The binder, a nanobody, covers a patch of a MoaD/ThiS family protein from a Deltaproteobacteria bacterium. This surface is made of strands bearing tryptophan, methionine and phenylalanine, bordered by a lysine-rich loop and the C-terminal tail. Every structure and binding outcome described here comes from computation, not experiment.

The target sequence is MKVRVQFHGILADWMGRTRAEIELPEGGTFADLLSEIKNRFRSAMPPQLKNKDQETFNRALWAMRGKEKLSDPDARLSEGDEVQFFLSLAGG

The starting nanobody is QVQLVESGGGLVQAGGSLRLSCAASGSIGEILFAGWYRQAPGKQRELVAAIDIDDETNYADSVKGRFTLSRDNAKNTVYLQMNSLKPEDTAVYYCNVFIDGEYWGQGTQVTVSS

The predicted pose of the binder on its target:
Amino acid sequence: MKVRVQFHGILADWMGRTRAEIELPEGGTFADLLSEIKNRFRSAMPPQLKNKDQETFNRALWAMRGKEKLSDPDARLSEGDEVQFFLSLAGG
Amino acid sequence: QVQLVESGGGLVQAGGSLRLSCAASGSIGEILFAGWYRQAPGKQRELVAAIDIDDETNYADSVKGRFTLSRDNAKNTVYLQMNSLKPEDTAVYYCNVFIDGEYWGQGTQVTVSS
Repeated sequence: MKVRVQFHGILADWMGRTRAEIELPEGGTFADLLSEIKNRFRSAMPPQLKNKDQETFNRALWAMRGKEKLSDPDARLSEGDEVQFFLSLAGG
Repeated sequence: QVQLVESGGGLVQAGGSLRLSCAASGSIGEILFAGWYRQAPGKQRELVAAIDIDDETNYADSVKGRFTLSRDNAKNTVYLQMNSLKPEDTAVYYCNVFIDGEYWGQGTQVTVSS
């Protein structure tokens, strides 16, 4: 399934784009999305994020799907979902 | 569409205070996320304060304890109270909000003299 992501603020500069399509397995979760983003964009990330474990990386971001704040790693995603990512200020 | 009106910048002596305002005019929705960025000449923008839909606030270490972000949802306005200002705080400050999309203010200059 395909999920659309948008990166806001300086996060867009770091990722080298404002948006991307992420392919996930059917029944993919928010945790799966975060893992794919970390792995796909690792080389573009600043040192504050690049070599952090998955938990630390996840806390550096706030995510919205519409008006819903996504924070449950087990939250299910659907084909065509759009997720907005913001930097949460874990170290600036 | 939505327009952000920033105000409150200016020239101030070190140790002084300023209050920045960012009003979302023409908005038909609520602010879901807001932040204040700053950019000094020749540097990248840095996020200094942010607030989410749950009113959770976070600050960069360089401003923590000195800057306070707040919002008035009835007026769709975000504020940055800046106390104990230092010359290092000199930058153009930009309001960034997410409503039905991402919006940026035009920037307001803050200059802190020693």

Residues are numbered sequentially along each chain, not by an antibody scheme. Each step makes replacements in the template, the best design so far, and is judged against it.

The first step replaces I with N at position 51, in CDR2, and predicted binding is essentially unchanged. Both side chains only graze the target's W62, so the added polarity probably has little to act on. The template keeps I51.

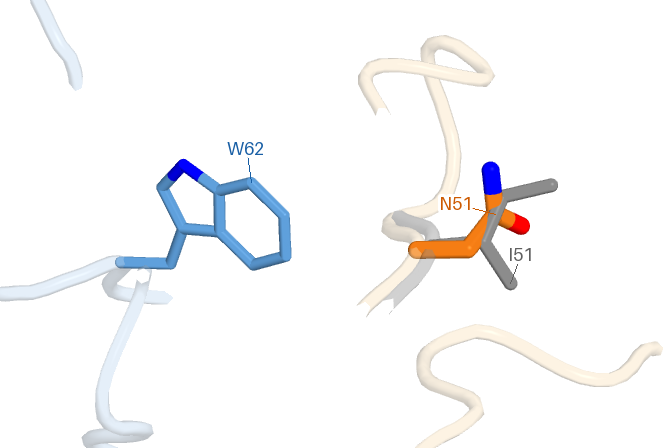
I to N at position 51 beside W62, with the old side chain gray, the new one orange and target residues blue. The close-ups each come from a single predicted structure, whose polar contacts are dashed; a bond that most other predictions lack is treated as absent in the text.

Replacing E with S at position 56, also in CDR2, is expected neither to help nor to hurt. The glutamate lies against the target's W62 and forms a salt bridge with its K69, whereas serine hardly reaches either. The binder's L32 also loses contact with the target's K67. The salt bridge appears dispensable here, but the template stays as it is.

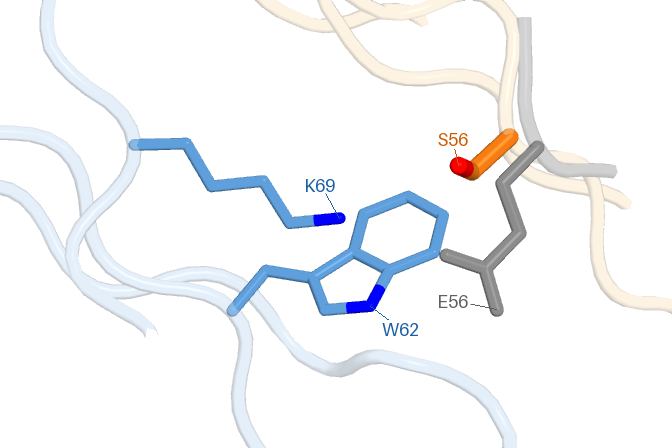
E to S at position 56, with the target's W62 and K69.

With I to V at position 51, the design is a better predicted binder. Valine, one carbon smaller, makes the same glancing contact with the target's W62, so the contacts do not explain the gain. V51 enters the template.

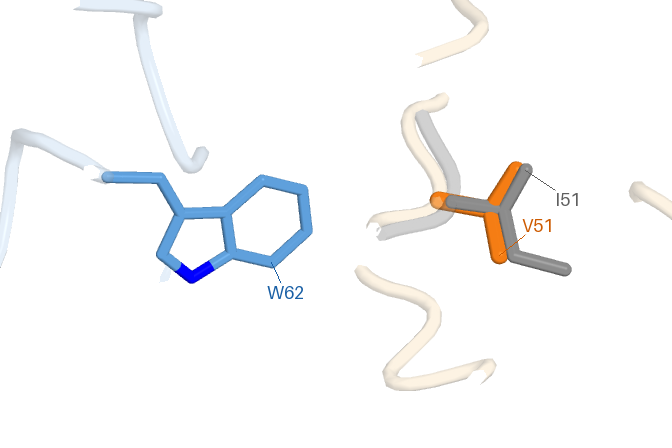
I to V at position 51, with the target's W62.

The next step, I to F at position 53 in CDR2, underperforms by a wide margin in silico. Isoleucine rests on the target's M64, and phenylalanine touches K69 as well. Elsewhere, the binder's E30 loses a salt bridge to the target's K67, and its N58 loses a hydrogen bond to the backbone of the target's S88. The rigid ring may shift the binder enough to break these links. I53 is retained.

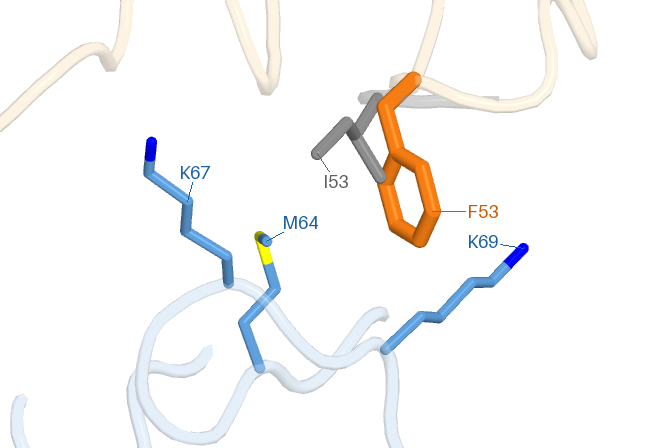
I to F at position 53, with the target's M64, K67 and K69.

Changing N to P at position 58, at the end of CDR2, is expected to hurt. Asparagine hydrogen-bonds to the backbone of S88 and lies against L89 and A90 in the target's tail. Proline touches W62 and L89 but cannot donate a hydrogen bond. Although the binder's D54 gains a salt bridge to K69, its Y37 loses a hydrogen bond to the backbone of the target's I10, and its E56 leaves W62. The template is unchanged.

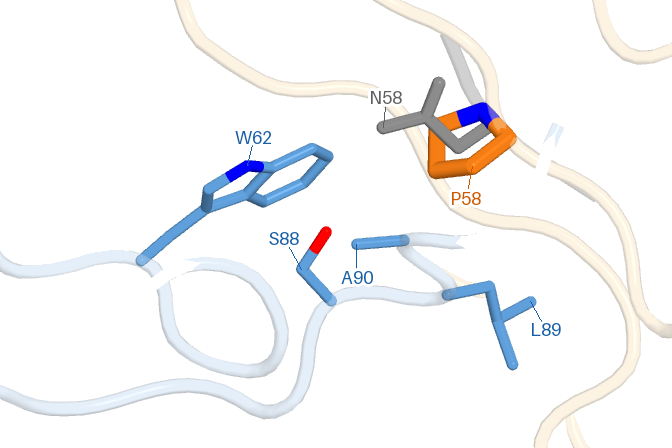
N to P at position 58, with the target's W62, S88, L89 and A90.

N to S at position 58 gives a poorer predicted binder. Serine still touches the target's L89 and hydrogen-bonds to its backbone, but the contacts with S88 and A90 are gone, and the binder's E56 again leaves W62. Serine may be too short to stand in for asparagine, which stays.

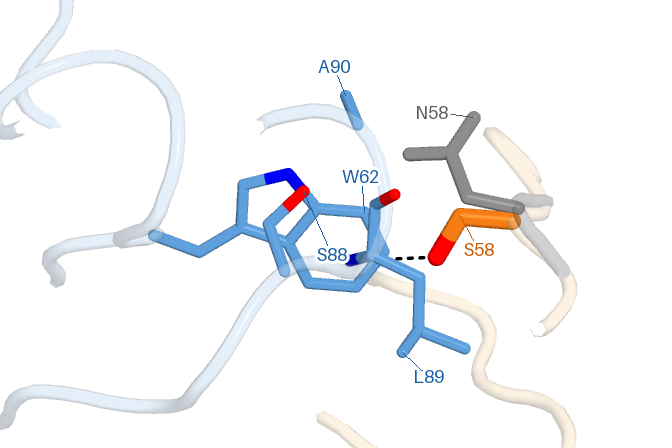
N to S at position 58, with the target's W62, S88, L89 and A90.

N to L at position 58 is expected to hurt severely. No reliable bound arrangement emerges, so there are no new contacts to inspect. Leucine is close to asparagine in size, which suggests that the tail's exposed backbone suits a polar neighbor better than a hydrocarbon. The replacement is dropped.

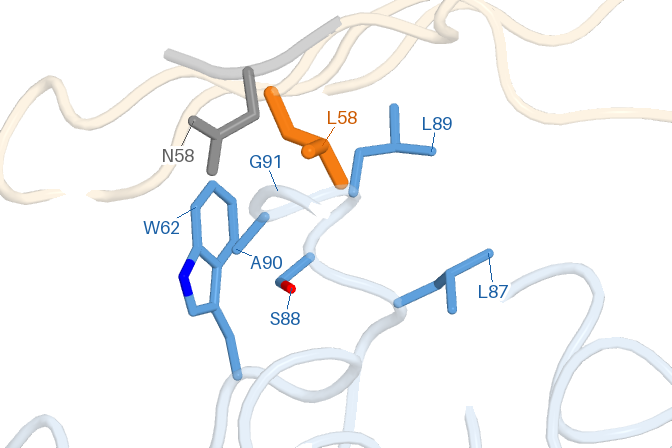
N to L at position 58, laid onto the earlier design's pose, with the target's W62 and residues L87 to G91.

In CDR1, L to F at position 32 makes a much poorer predicted binder. Leucine only skims the target's M64, G66 and K67, and with phenylalanine the binder's placement becomes uncertain. Light contact evidently need not mean room for a ring. L32 remains.

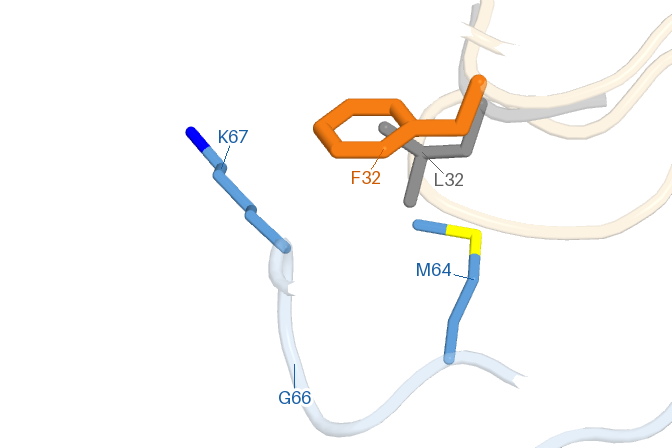
L to F at position 32, with the target's M64, G66 and K67.

The following step combines D to W at position 52 with E to L at position 56, and it badly underperforms in silico. In the template, both CDR2 carboxylates form salt bridges with the target's K69, and both residues touch W62. The variant removes those charges, adds bulk and yields no trustworthy complex. Neither replacement can be blamed individually, and neither is kept.

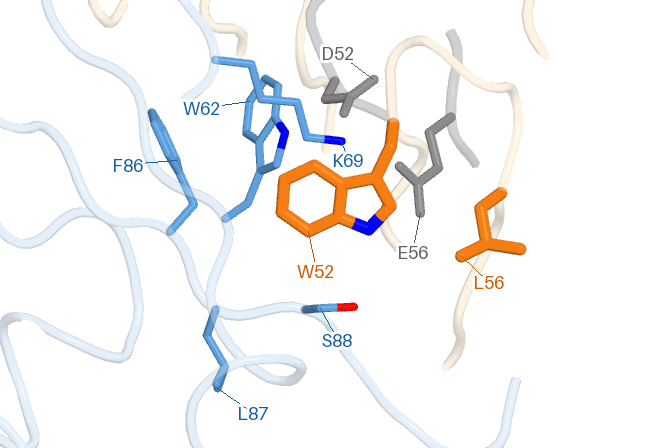
D to W at position 52 and E to L at position 56, with the target's W62, K69, F86, L87 and S88.

Replacing E with F at position 102, in CDR3, is expected to hurt greatly. Glutamate sits against the target's H8 and hydrogen-bonds to the backbone of G9. A phenyl ring cannot make that bond, which may be why the variant has no well-defined binding mode. The template keeps E102.

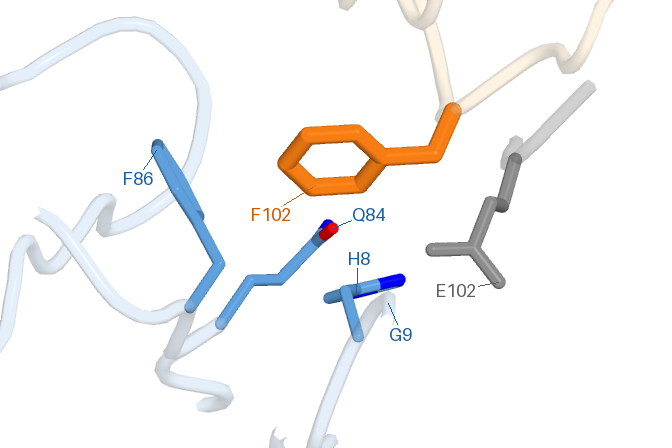
E to F at position 102, with the target's H8, G9, Q84 and F86.

D to V at position 52 outperforms the template in silico. Valine preserves the contacts with the target's W62 and K69 and adds M64, while the binder's N58 comes to rest on W62. The salt bridges to K69 from positions 52 and 56 both disappear. Nonpolar packing between tryptophan and methionine seems to be worth more here than charge pairing. V52 is carried forward.

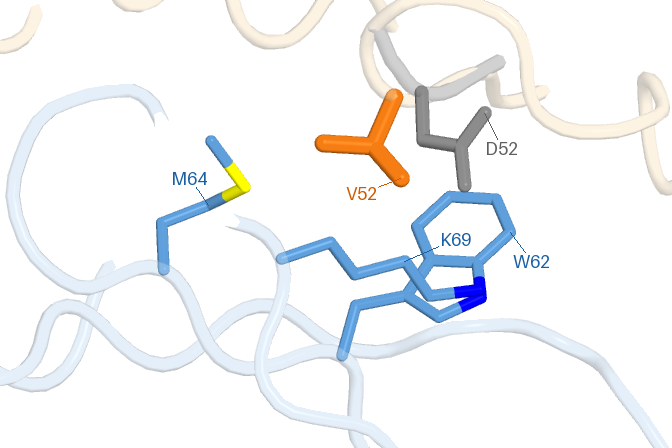
D to V at position 52, with the target's W62, M64 and K69.

On this template, L to F at position 32 is a far poorer predicted binder. Both leucine and phenylalanine lie against the target's K67, so the contacts leave the loss unexplained. The ring has now fared badly in two backgrounds, and leucine stays.

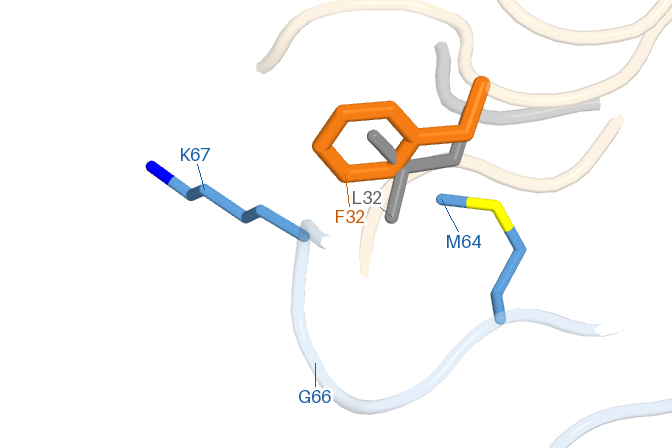
L to F at position 32 in the V52 template, with the target's M64, G66 and K67.

F to S at position 98, in CDR3, underperforms in silico. The ring spans the target's H8, Q84 and F86. Serine hydrogen-bonds to H8 and still touches F86, but gives up Q84. Around it, the binder's L32 trades K67 for M64 and F86, its E30 meets K67, and its Y37 leaves G9. These adjustments apparently do not make up for the broad aromatic face, and F98 is retained.

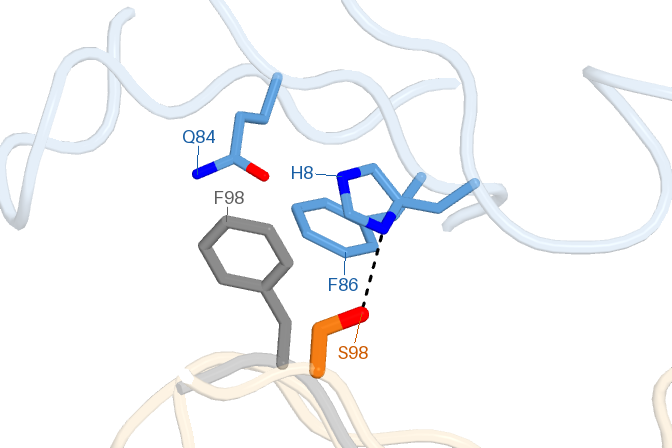
F to S at position 98, with the target's H8, Q84 and F86.

With F to S at position 33, in CDR1, the design becomes a much poorer predicted binder. Phenylalanine contacts the target's W62 and F86, forming an aromatic cluster that a small polar side chain is unlikely to sustain. The variant cannot be placed on the target with confidence, and the template keeps F33.

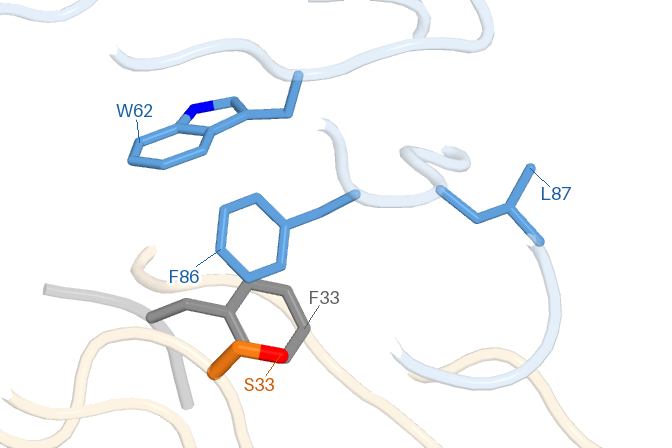
F to S at position 33, with the target's W62, F86 and L87.

N to R at position 58 performs on a par with the template in silico. Arginine lacks the hydrogen bond to the target's S88 but lies along W62, S88 and L89. That particular bond therefore seems replaceable, provided the side chain is polar and has enough reach. N58 stays.

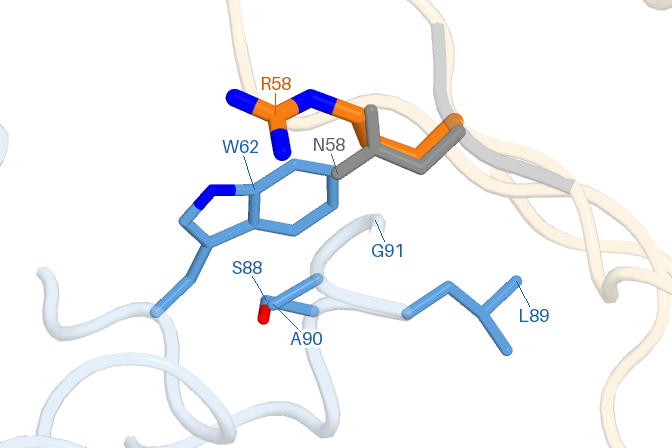
N to R at position 58, with the target's W62 and residues S88 to G91.

Pairing V to F at position 52 with I to L at position 53 gives a better predicted binder. F52 keeps valine's contacts with the target's W62, M64 and K69 and extends to A63 and F86. L53 holds on to M64 and adds K69. The binder's L32 moves from K67 to M64, which its F98 now touches too. Fuller nonpolar coverage of the strands is a plausible cause, though the credit cannot be divided between the replacements. Both enter the template.

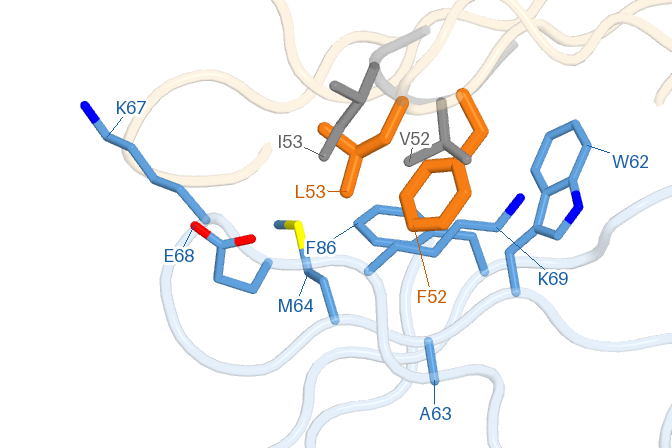
V to F at position 52 and I to L at position 53, with the target's W62, A63, M64, K67, E68, K69 and F86.

The best design overall differs from the start by V51, F52 and L53. It is a far better predicted binder, and its modelled interface is a confident one.

Its sequence is QVQLVESGGGLVQAGGSLRLSCAASGSIGEILFAGWYRQAPGKQRELVAAVFLDDETNYADSVKGRFTLSRDNAKNTVYLQMNSLKPEDTAVYYCNVFIDGEYWGQGTQVTVSS

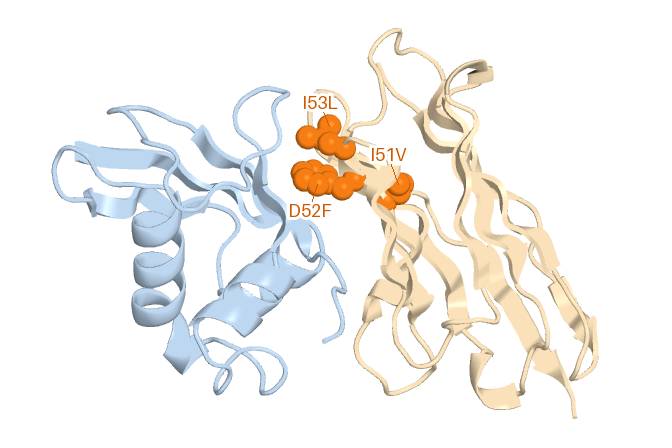
The whole final complex, with the target pale blue, the binder pale orange and side chains that differ from the start as orange spheres.

The predictions favor a binder that covers the target's W62, M64 and F86 with nonpolar side chains. That means aromatic rings at binder positions 33 and 98, and a hydrophobic residue at 52, with phenylalanine next to L53 the best combination tried. Valine is preferred at 51, for reasons the contacts do not reveal. The framework's Y37, L47 and W104 complete the interface at the target's G9, I10, L87 and L89, but their roles are untested.

At the rim, the predictions favor polar side chains facing the target's backbone: glutamate at 102 near G9, and asparagine or arginine at 58 along the tail. The binder's D54 and E56 pair with K69 in the best design, although the bridge from 56 appears optional. The replacements to avoid are phenylalanine at 32, 53 or 102, serine at 33 or 98, proline, serine or leucine at 58, and W52 together with L56.